Lecture Notes: Optimizing an Antibody Fv against a DUF1653 Domain-Containing Protein

Target, a DUF1653 domain-containing protein from Pseudomonadota: MSDAPPSPHPSAAPTALPSSHGAGDPLAPLPEAPPGRYRHYKGGEYEVRGVVRHSETLEPLVLYRPLYGDSGLWVRPHAMFFGSVEVDGRAVPRFARIGD
Starting antibody Fv, each chain numbered sequentially from its own first residue: VH: QVQLQHSGGGLEQPGGSLRISCAASGFTFRNAAMSWVRQAPGKGLQWVSTIEGPEDEEHYADSVRGRFTVSRDTSKNMVYLQMNSLRVEDTALYYCVKNEGYFQFWGQGTLVTVSS VL: DIQMTQSPATLSVSPGETVTLSCRASQSIYAAVAWYRHKAGQAPMILVSGASNLQSGAPARFSGSGYGTEFTLTITSLQSEDFAVYYCLQYAGFPYTFGQGTKVEVK

Predicted complex (target, then binder):
């Protein structure tokens, strides 16, 4: 992890691990995100690359990219990515894993 | 320089419809999240809607879900809010906001008034 | 939904004073809090993001702190333009929610 006196909090030294990042206050482990291909409920397909930590808020974010176009890498909160949405009165996964 | 130019406000009756628009410049529009935030007279700020992500996911406050639709046209750098089934409580100054996780750049707002 | 509760509702103070405004989230939102100053007739101005990151263009007299559920904004040496309404915003998840505001007014 971070070697520094850094940060934090759950959750790590450039200048600011959050000030609560003193001794004995480690960052929470990042949650899992199985790598592979996923289908969004609107039909697009995406590749998940892993989970990263937002440097400002420390929130865990899924790192992913569309399998269409060339817009590159994106992040989305982990809880949102793996949450559900309501479509036509039914709860469906926001993203469903469809392969490697 | 980020610029957000409003249009389309005005007066409507309850049950009516109105579309408000926001023209964006000074940033890469197709990569940006765009939000609508409103303030009713004498009230605080209220988030209304966001369109975001490569998926163009739409998100709505409960008070407007099913009545309002957020959309965008990336070829014209426009974001829209279609407001149907308007109610008196929808009367507010509506801000278009460039969203970078939080509401960083705000337009000056457009007034929507709903009254009989 | 995540509720944001601001206190106090109103604060009557003199120029040059130091004040602290509070915002509490109904569940942990990490550090996903922003603070805004809103003067009548103008669009809101962002002051702080990520609980403690001062935004470019925000005066150095503003500082934020907090993590989890408890957050503060401190204004040192209040200036005339600081008599306004202040809002906190959580942006950890949809629906995004503002606190109800703290009005800072001249004593």

Nothing here was measured in the laboratory: the structures and the binding outcomes alike are computational predictions.

1. Round 1 made three swaps: heavy proline 54 to leucine and glutamate 55 to asparagine, both in CDR-H2, and light alanine 31 to leucine in CDR-L1. Predicted affinity was far lower, so the starting design stayed the reference. Leu54 kept proline's contacts with the target's Tyr46, Tyr64, Pro66, Trp74 and Tyr68. Glu55 had paired with the target's Arg76, bonded to Tyr64 and packed against four residues; Asn55 kept only His40. Light Leu31 moved from the target's Thr57 to Leu17 and Glu56, and the pose shifted. Losing the negative charge opposite Arg76 probably hurt, though three swaps came together.

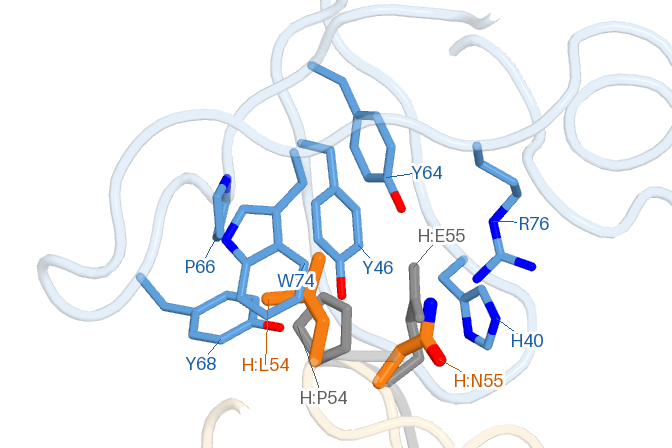
Heavy proline 54 to leucine and glutamate 55 to asparagine, with the old side chains in gray, the new ones in orange and target residues, including His40, Tyr46, Tyr64 and Arg76, in blue. Each close-up shows one of several predicted models, with close polar atoms joined by dashes; the discussion ignores those that don't recur across predictions.

2. Round 2 took heavy proline 54 to tryptophan, light alanine 31 to tyrosine and light alanine 32 to aspartate. The trio was predicted to be severely damaging, and the reference was kept. Pro54 had sat among the target's Tyr46, Tyr64, Pro66 and Trp74, while the two light alanines lay against Thr57. The model settled on no reliable pose for the variant, so its new contacts cannot be read. Tryptophan is far larger than proline and may not have fitted that cluster, but the light swaps could share the blame.

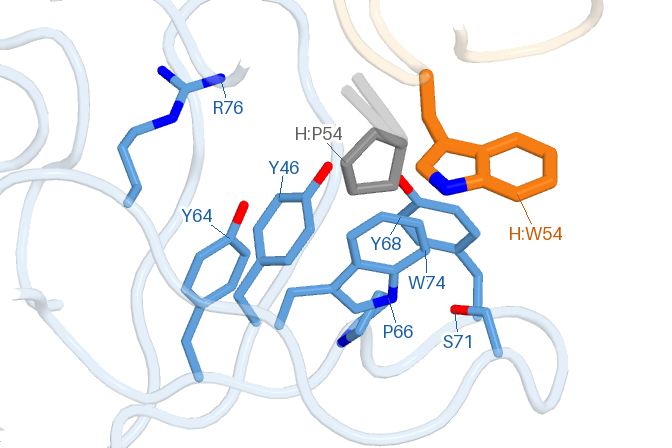
Heavy proline 54 to tryptophan, with target residues including Tyr46, Tyr64, Pro66 and Trp74.

3. Round 3 paired heavy glutamate 57 to leucine, in CDR-H2, with light alanine 92 to tryptophan, in CDR-L3. This was a much poorer predicted binder, and the reference did not change. Glu57 had formed a salt bridge with the target's Arg94 and a hydrogen bond with His40; light Ala92 had only grazed Glu59. Again no dependable pose emerged. Leucine has no charge to offer Arg94, a likely part of the loss, although the bulky Trp92 was not tested separately.

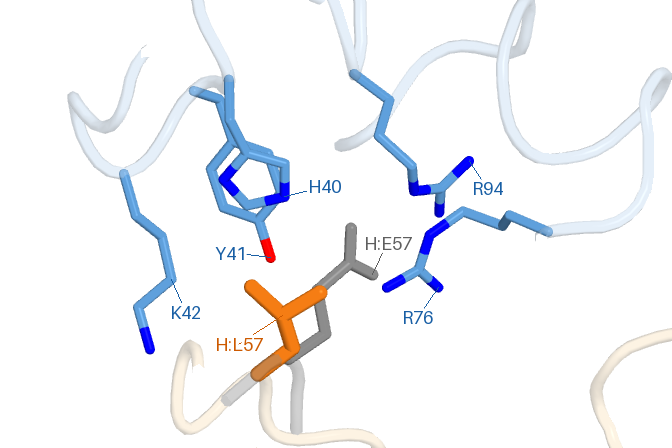
Heavy glutamate 57 to leucine, laid onto the earlier design's pose, with target residues including His40, Tyr41 and Arg94.

4. Round 4 swapped heavy glycine 53 to phenylalanine, in CDR-H2, and light asparagine 53 to tyrosine, in CDR-L2. The double variant was expected to be a weaker binder and was set aside. Phe53 gained packing on the target's Trp74, which glycine had only just reached. Light Tyr53 still lay against Glu56 but lost asparagine's hydrogen bond to it. Meanwhile the pose shifted and neighboring Pro54 let go of Tyr46 and Tyr64. A large ring in glycine's place may have disturbed the loop, costing more than it gained.

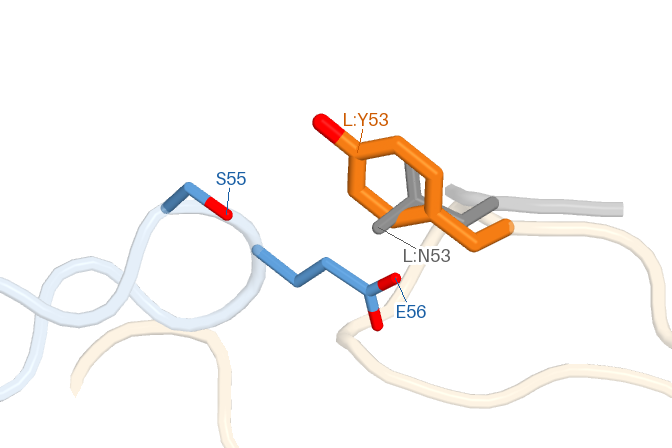
Light asparagine 53 to tyrosine, with the target's Ser55 and Glu56.

5. Round 5 changed light glycine 50 to proline, in CDR-L2, and light tyrosine 91 to phenylalanine, in CDR-L3. Predicted affinity was essentially unchanged, and the reference stood. Pro50 packed on the target's Glu56 and Thr57, where glycine had made only slight contact. Phe91, lacking tyrosine's hydroxyl, no longer held Thr57, and heavy Pro54 lost Tyr46 as the pose moved. Gains and losses may have roughly cancelled.

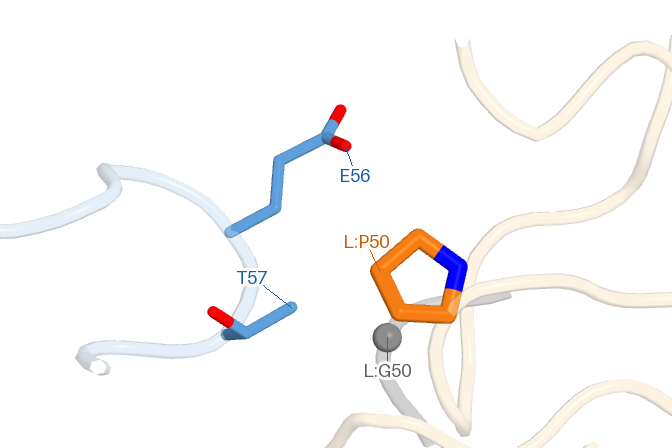
Light glycine 50 to proline, with the target's Glu56 and Thr57.

6. Round 6 put tyrosine at two CDR-H1 positions, swapping heavy phenylalanine 29 and heavy asparagine 31. The pair was predicted to be tolerated, with no real change, and was not carried forward. Position 29 had no lasting target contact before or after. Tyr31 packed on the target's Ser71 and Trp74, which asparagine had scarcely met, but Pro54 lost its packing on Tyr46. That loss may have offset the new aromatic contact.

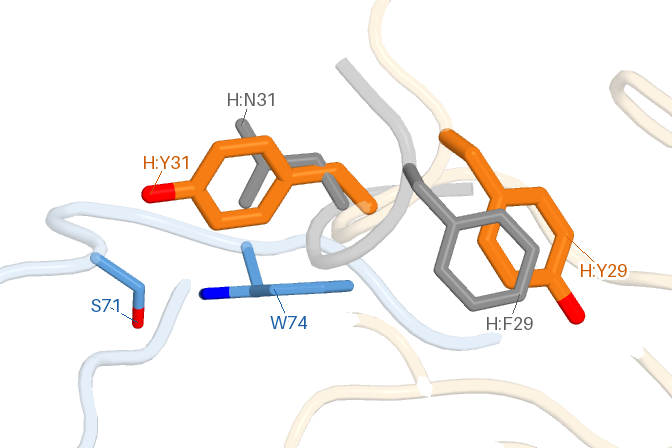
Heavy phenylalanine 29 and asparagine 31, both to tyrosine, with the target's Ser71 and Trp74.

7. Round 7 combined heavy asparagine 31 to arginine with two light swaps, serine 49 to asparagine in the framework and glycine 50 to valine. It ranked level with the reference, which was retained. Arg31 packed on the target's Trp74. On the light side, Ser49 had hydrogen-bonded to Glu56, but Asn49 held nothing steadily, and neither did Val50. A new contact on one chain may have paid for a lost one on the other.

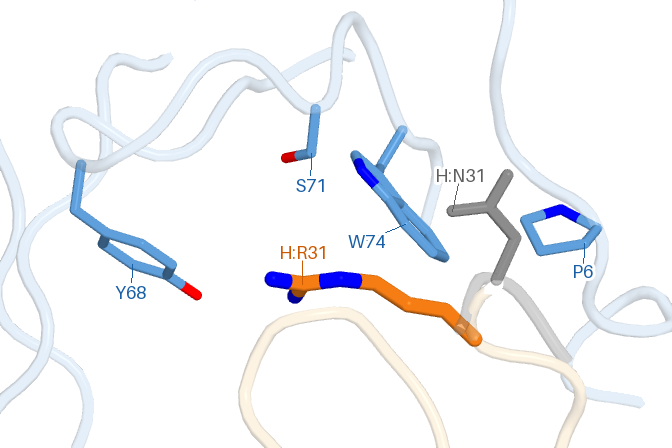
Heavy asparagine 31 to arginine, with target residues including Ser71 and Trp74.

8. Round 8 made one swap, light tyrosine 96 to arginine, in CDR-L3. It was a better predicted binder and became the new reference. Neither side chain held the target steadily. The pose shifted, and the backbone of heavy Glu55 gained a hydrogen bond to the target's Lys42. The effect belongs to this swap, but the contacts do not show how a residue away from the target produced it.

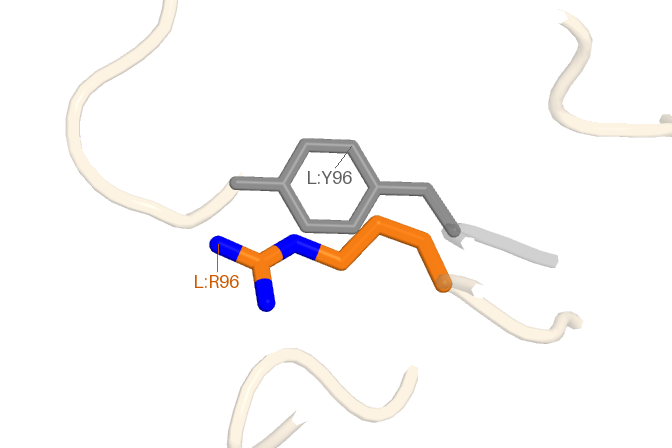
Light tyrosine 96 to arginine, with no target residue close enough to be drawn.

9. Round 9 swapped heavy asparagine 31 to tyrosine, heavy aspartate 56 to tryptophan in CDR-H2, and light asparagine 53 to histidine. Together they were predicted to be advantageous, and all three joined the reference. Tyr31 packed on the target's Ser71 and Trp74. Trp56 kept the backbone hydrogen bond to Lys42, which does not depend on the side chain, and His53 still packed on Glu56. Aromatic packing on Trp74 may have helped, but the same tyrosine brought no gain in round 6, so the credit stays shared.

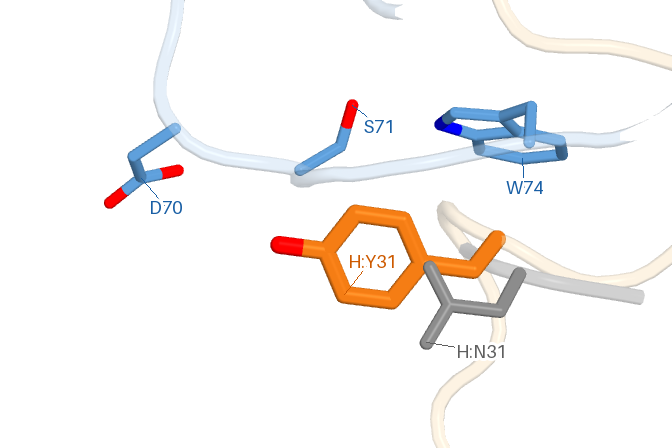
Heavy asparagine 31 to tyrosine, with the target's Asp70, Ser71 and Trp74.

10. Round 10 made three light swaps: glycine 50 to arginine, tyrosine 91 to leucine and phenylalanine 94 to tyrosine. Predicted affinity was lower, and the reference was unchanged. Arg50 only grazed the target's Glu56, Leu91 lost Thr57, and Tyr94 kept phenylalanine's packing on Met80. As the pose shifted, heavy Glu58 gained a salt bridge with Lys42, while heavy Arg30 lost one with Asp70 and Glu57 lost its packing on His40. The poorer result may reflect that wider rearrangement; no single swap can be blamed.

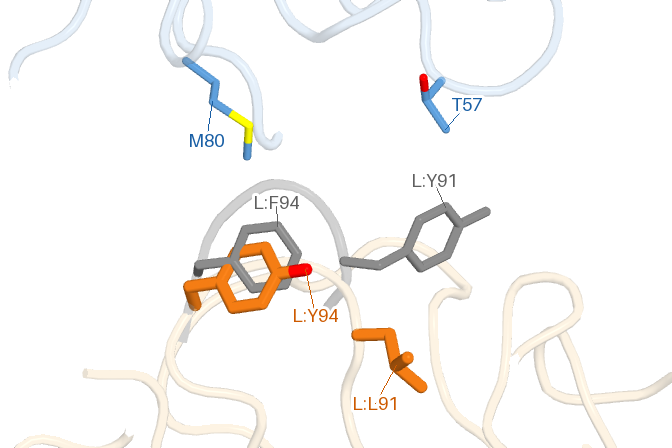
Light tyrosine 91 to leucine and phenylalanine 94 to tyrosine, with the target's Thr57 and Met80.

11. Round 11 tested light serine 49 to tyrosine alone. It was a poorer predicted binder, and serine stayed in the reference. Serine's hydrogen bond to the target's Glu56 gave way to packing by the tyrosine ring. The pose moved, and heavy Arg30 lost its salt bridge with Asp70. The likeliest problem is bulk, a large ring where a small polar side chain had fitted.

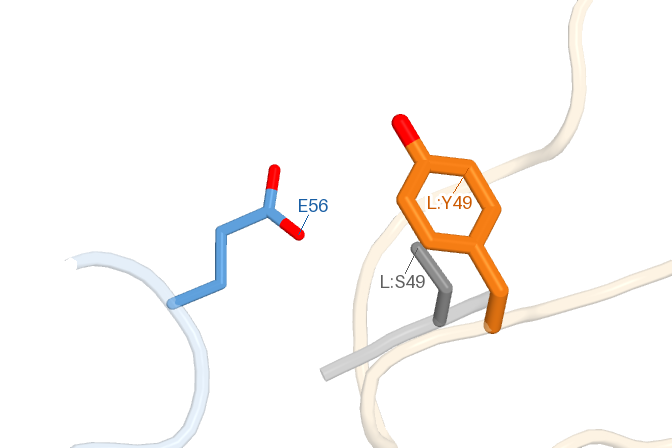
Light serine 49 to tyrosine, with the target's Glu56.

12. Round 12 tested heavy glutamate 55 to methionine alone. The swap was predicted to be damaging, and glutamate was kept. Met55 still packed on the target's His40, Tyr46, Tyr64 and Phe95, and also touched Arg76. Gone were the salt bridge with Arg76 and the hydrogen bonds to Tyr64 and Lys42. With the packing largely intact, the missing charge and polar bonds are the probable cause.

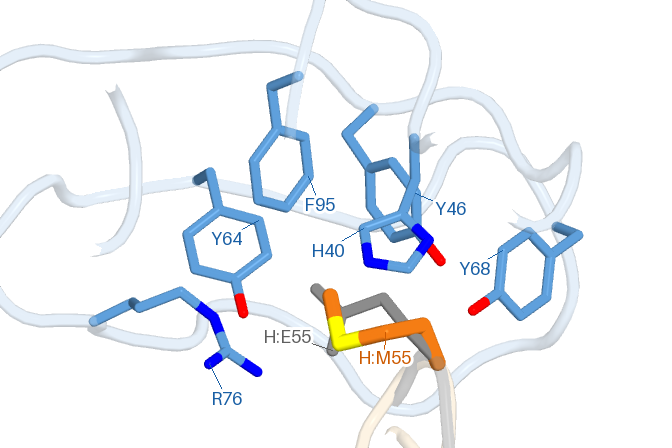
Heavy glutamate 55 to methionine, with target residues including His40, Tyr46, Tyr64 and Arg76.

13. Round 13 tested heavy glycine 53 to leucine alone. It was expected to be a weaker binder, and the reference held. Leu53 packed on the target's Trp74 and made a backbone hydrogen bond to Arg76, and Glu55 picked up extra contacts. However, the pose shifted, and Tyr31 lost both Ser71 and Trp74. Leucine's bulk probably displaced its neighbor from the same surface.

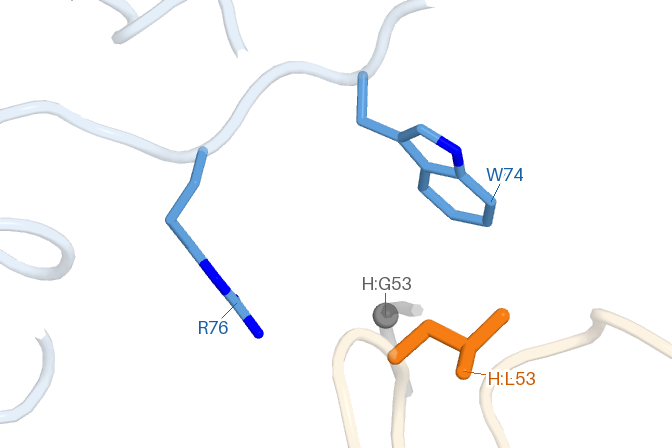
Heavy glycine 53 to leucine, with the target's Trp74 and Arg76.

14. Round 14 combined heavy proline 54 to lysine, heavy glutamate 57 to leucine and light glycine 50 to serine. Predicted affinity was far lower, and none was adopted. Pro54 had filled the cluster of Tyr46, Tyr64, Pro66 and Trp74, and Glu57 had paired with the target's Arg94; no trustworthy pose shows what replaced them. Removing the charge opposite Arg94 is one plausible cause, but the swaps were not separated.

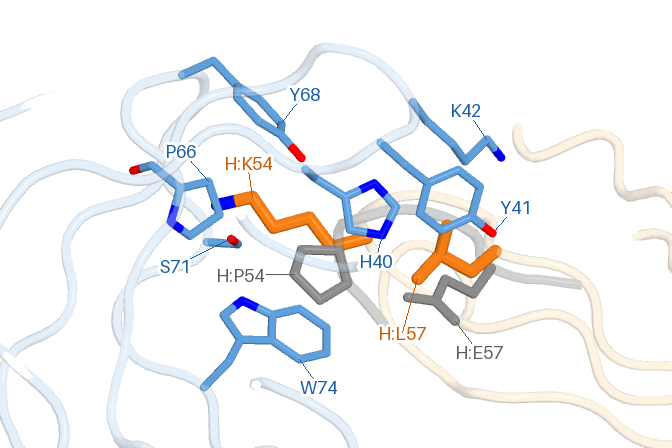
Heavy proline 54 to lysine and glutamate 57 to leucine, laid onto the earlier design's pose, with target residues including His40, Tyr41, Pro66 and Trp74.

15. Round 15 swapped heavy tyrosine 31 to leucine and light serine 49 to lysine. The pair was a better predicted binder, and both swaps entered the reference. Leu31 kept the packing on the target's Trp74 but gave up Ser71. Lys49 replaced serine's hydrogen bond to Glu56 with a salt bridge. Opposite charges meeting there may explain the gain, though leucine's share is unknown.

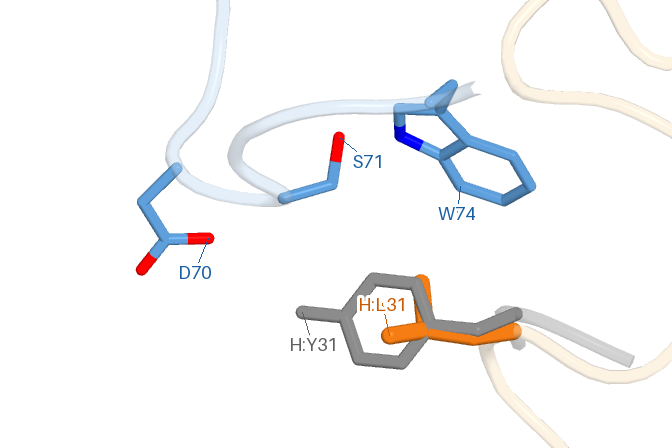
Heavy tyrosine 31 to leucine, with the target's Asp70, Ser71 and Trp74.

The round 15 design was the overall best, with predicted affinity far higher than the start. It carried heavy Leu31 and Trp56, and light Lys49, His53 and Arg96.

Final design: VH: QVQLQHSGGGLEQPGGSLRISCAASGFTFRLAAMSWVRQAPGKGLQWVSTIEGPEWEEHYADSVRGRFTVSRDTSKNMVYLQMNSLRVEDTALYYCVKNEGYFQFWGQGTLVTVSS VL: DIQMTQSPATLSVSPGETVTLSCRASQSIYAAVAWYRHKAGQAPMILVKGASHLQSGAPARFSGSGYGTEFTLTITSLQSEDFAVYYCLQYAGFPRTFGQGTKVEVK

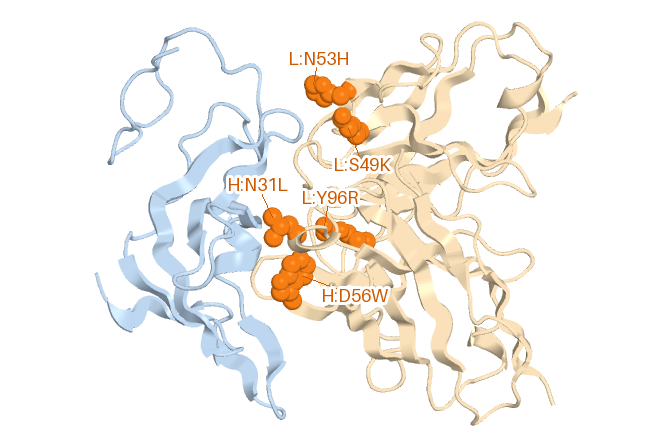
The whole final complex, with the target in pale blue, the binder in pale orange and the side chains that differ from the start as orange spheres.

What this target wants from a binder

The predictions favor a CDR-H2 that brings negative charge to the target's arginines. Glutamate at heavy 55 has the clearest support, since methionine alone was worse despite good packing. Glutamate at 57, facing Arg94, also looks important, but leucine there was tried only in company. Compact proline at 54 suits the cluster around Tyr46, Tyr64, Pro66 and Trp74; leucine, tryptophan and lysine all appeared in much poorer designs, never alone. Glycine at 53 is best left small, as leucine alone was worse and phenylalanine did no better in a pair.

At heavy 31, a side chain that packs on Trp74 is reasonable: tyrosine and leucine both appeared in improved designs, though neither was isolated. On the light chain, position 49 faces Glu56, where lysine looks promising and bulky tyrosine is best avoided. Histidine at light 53 is compatible with a strong prediction, but its own effect is unknown. Arginine at light 96 helped by itself, for reasons the contacts do not reveal.

The broader lesson is to match charge first, respect tight spots, and not count a new contact as a gain until the rest of the interface has been checked.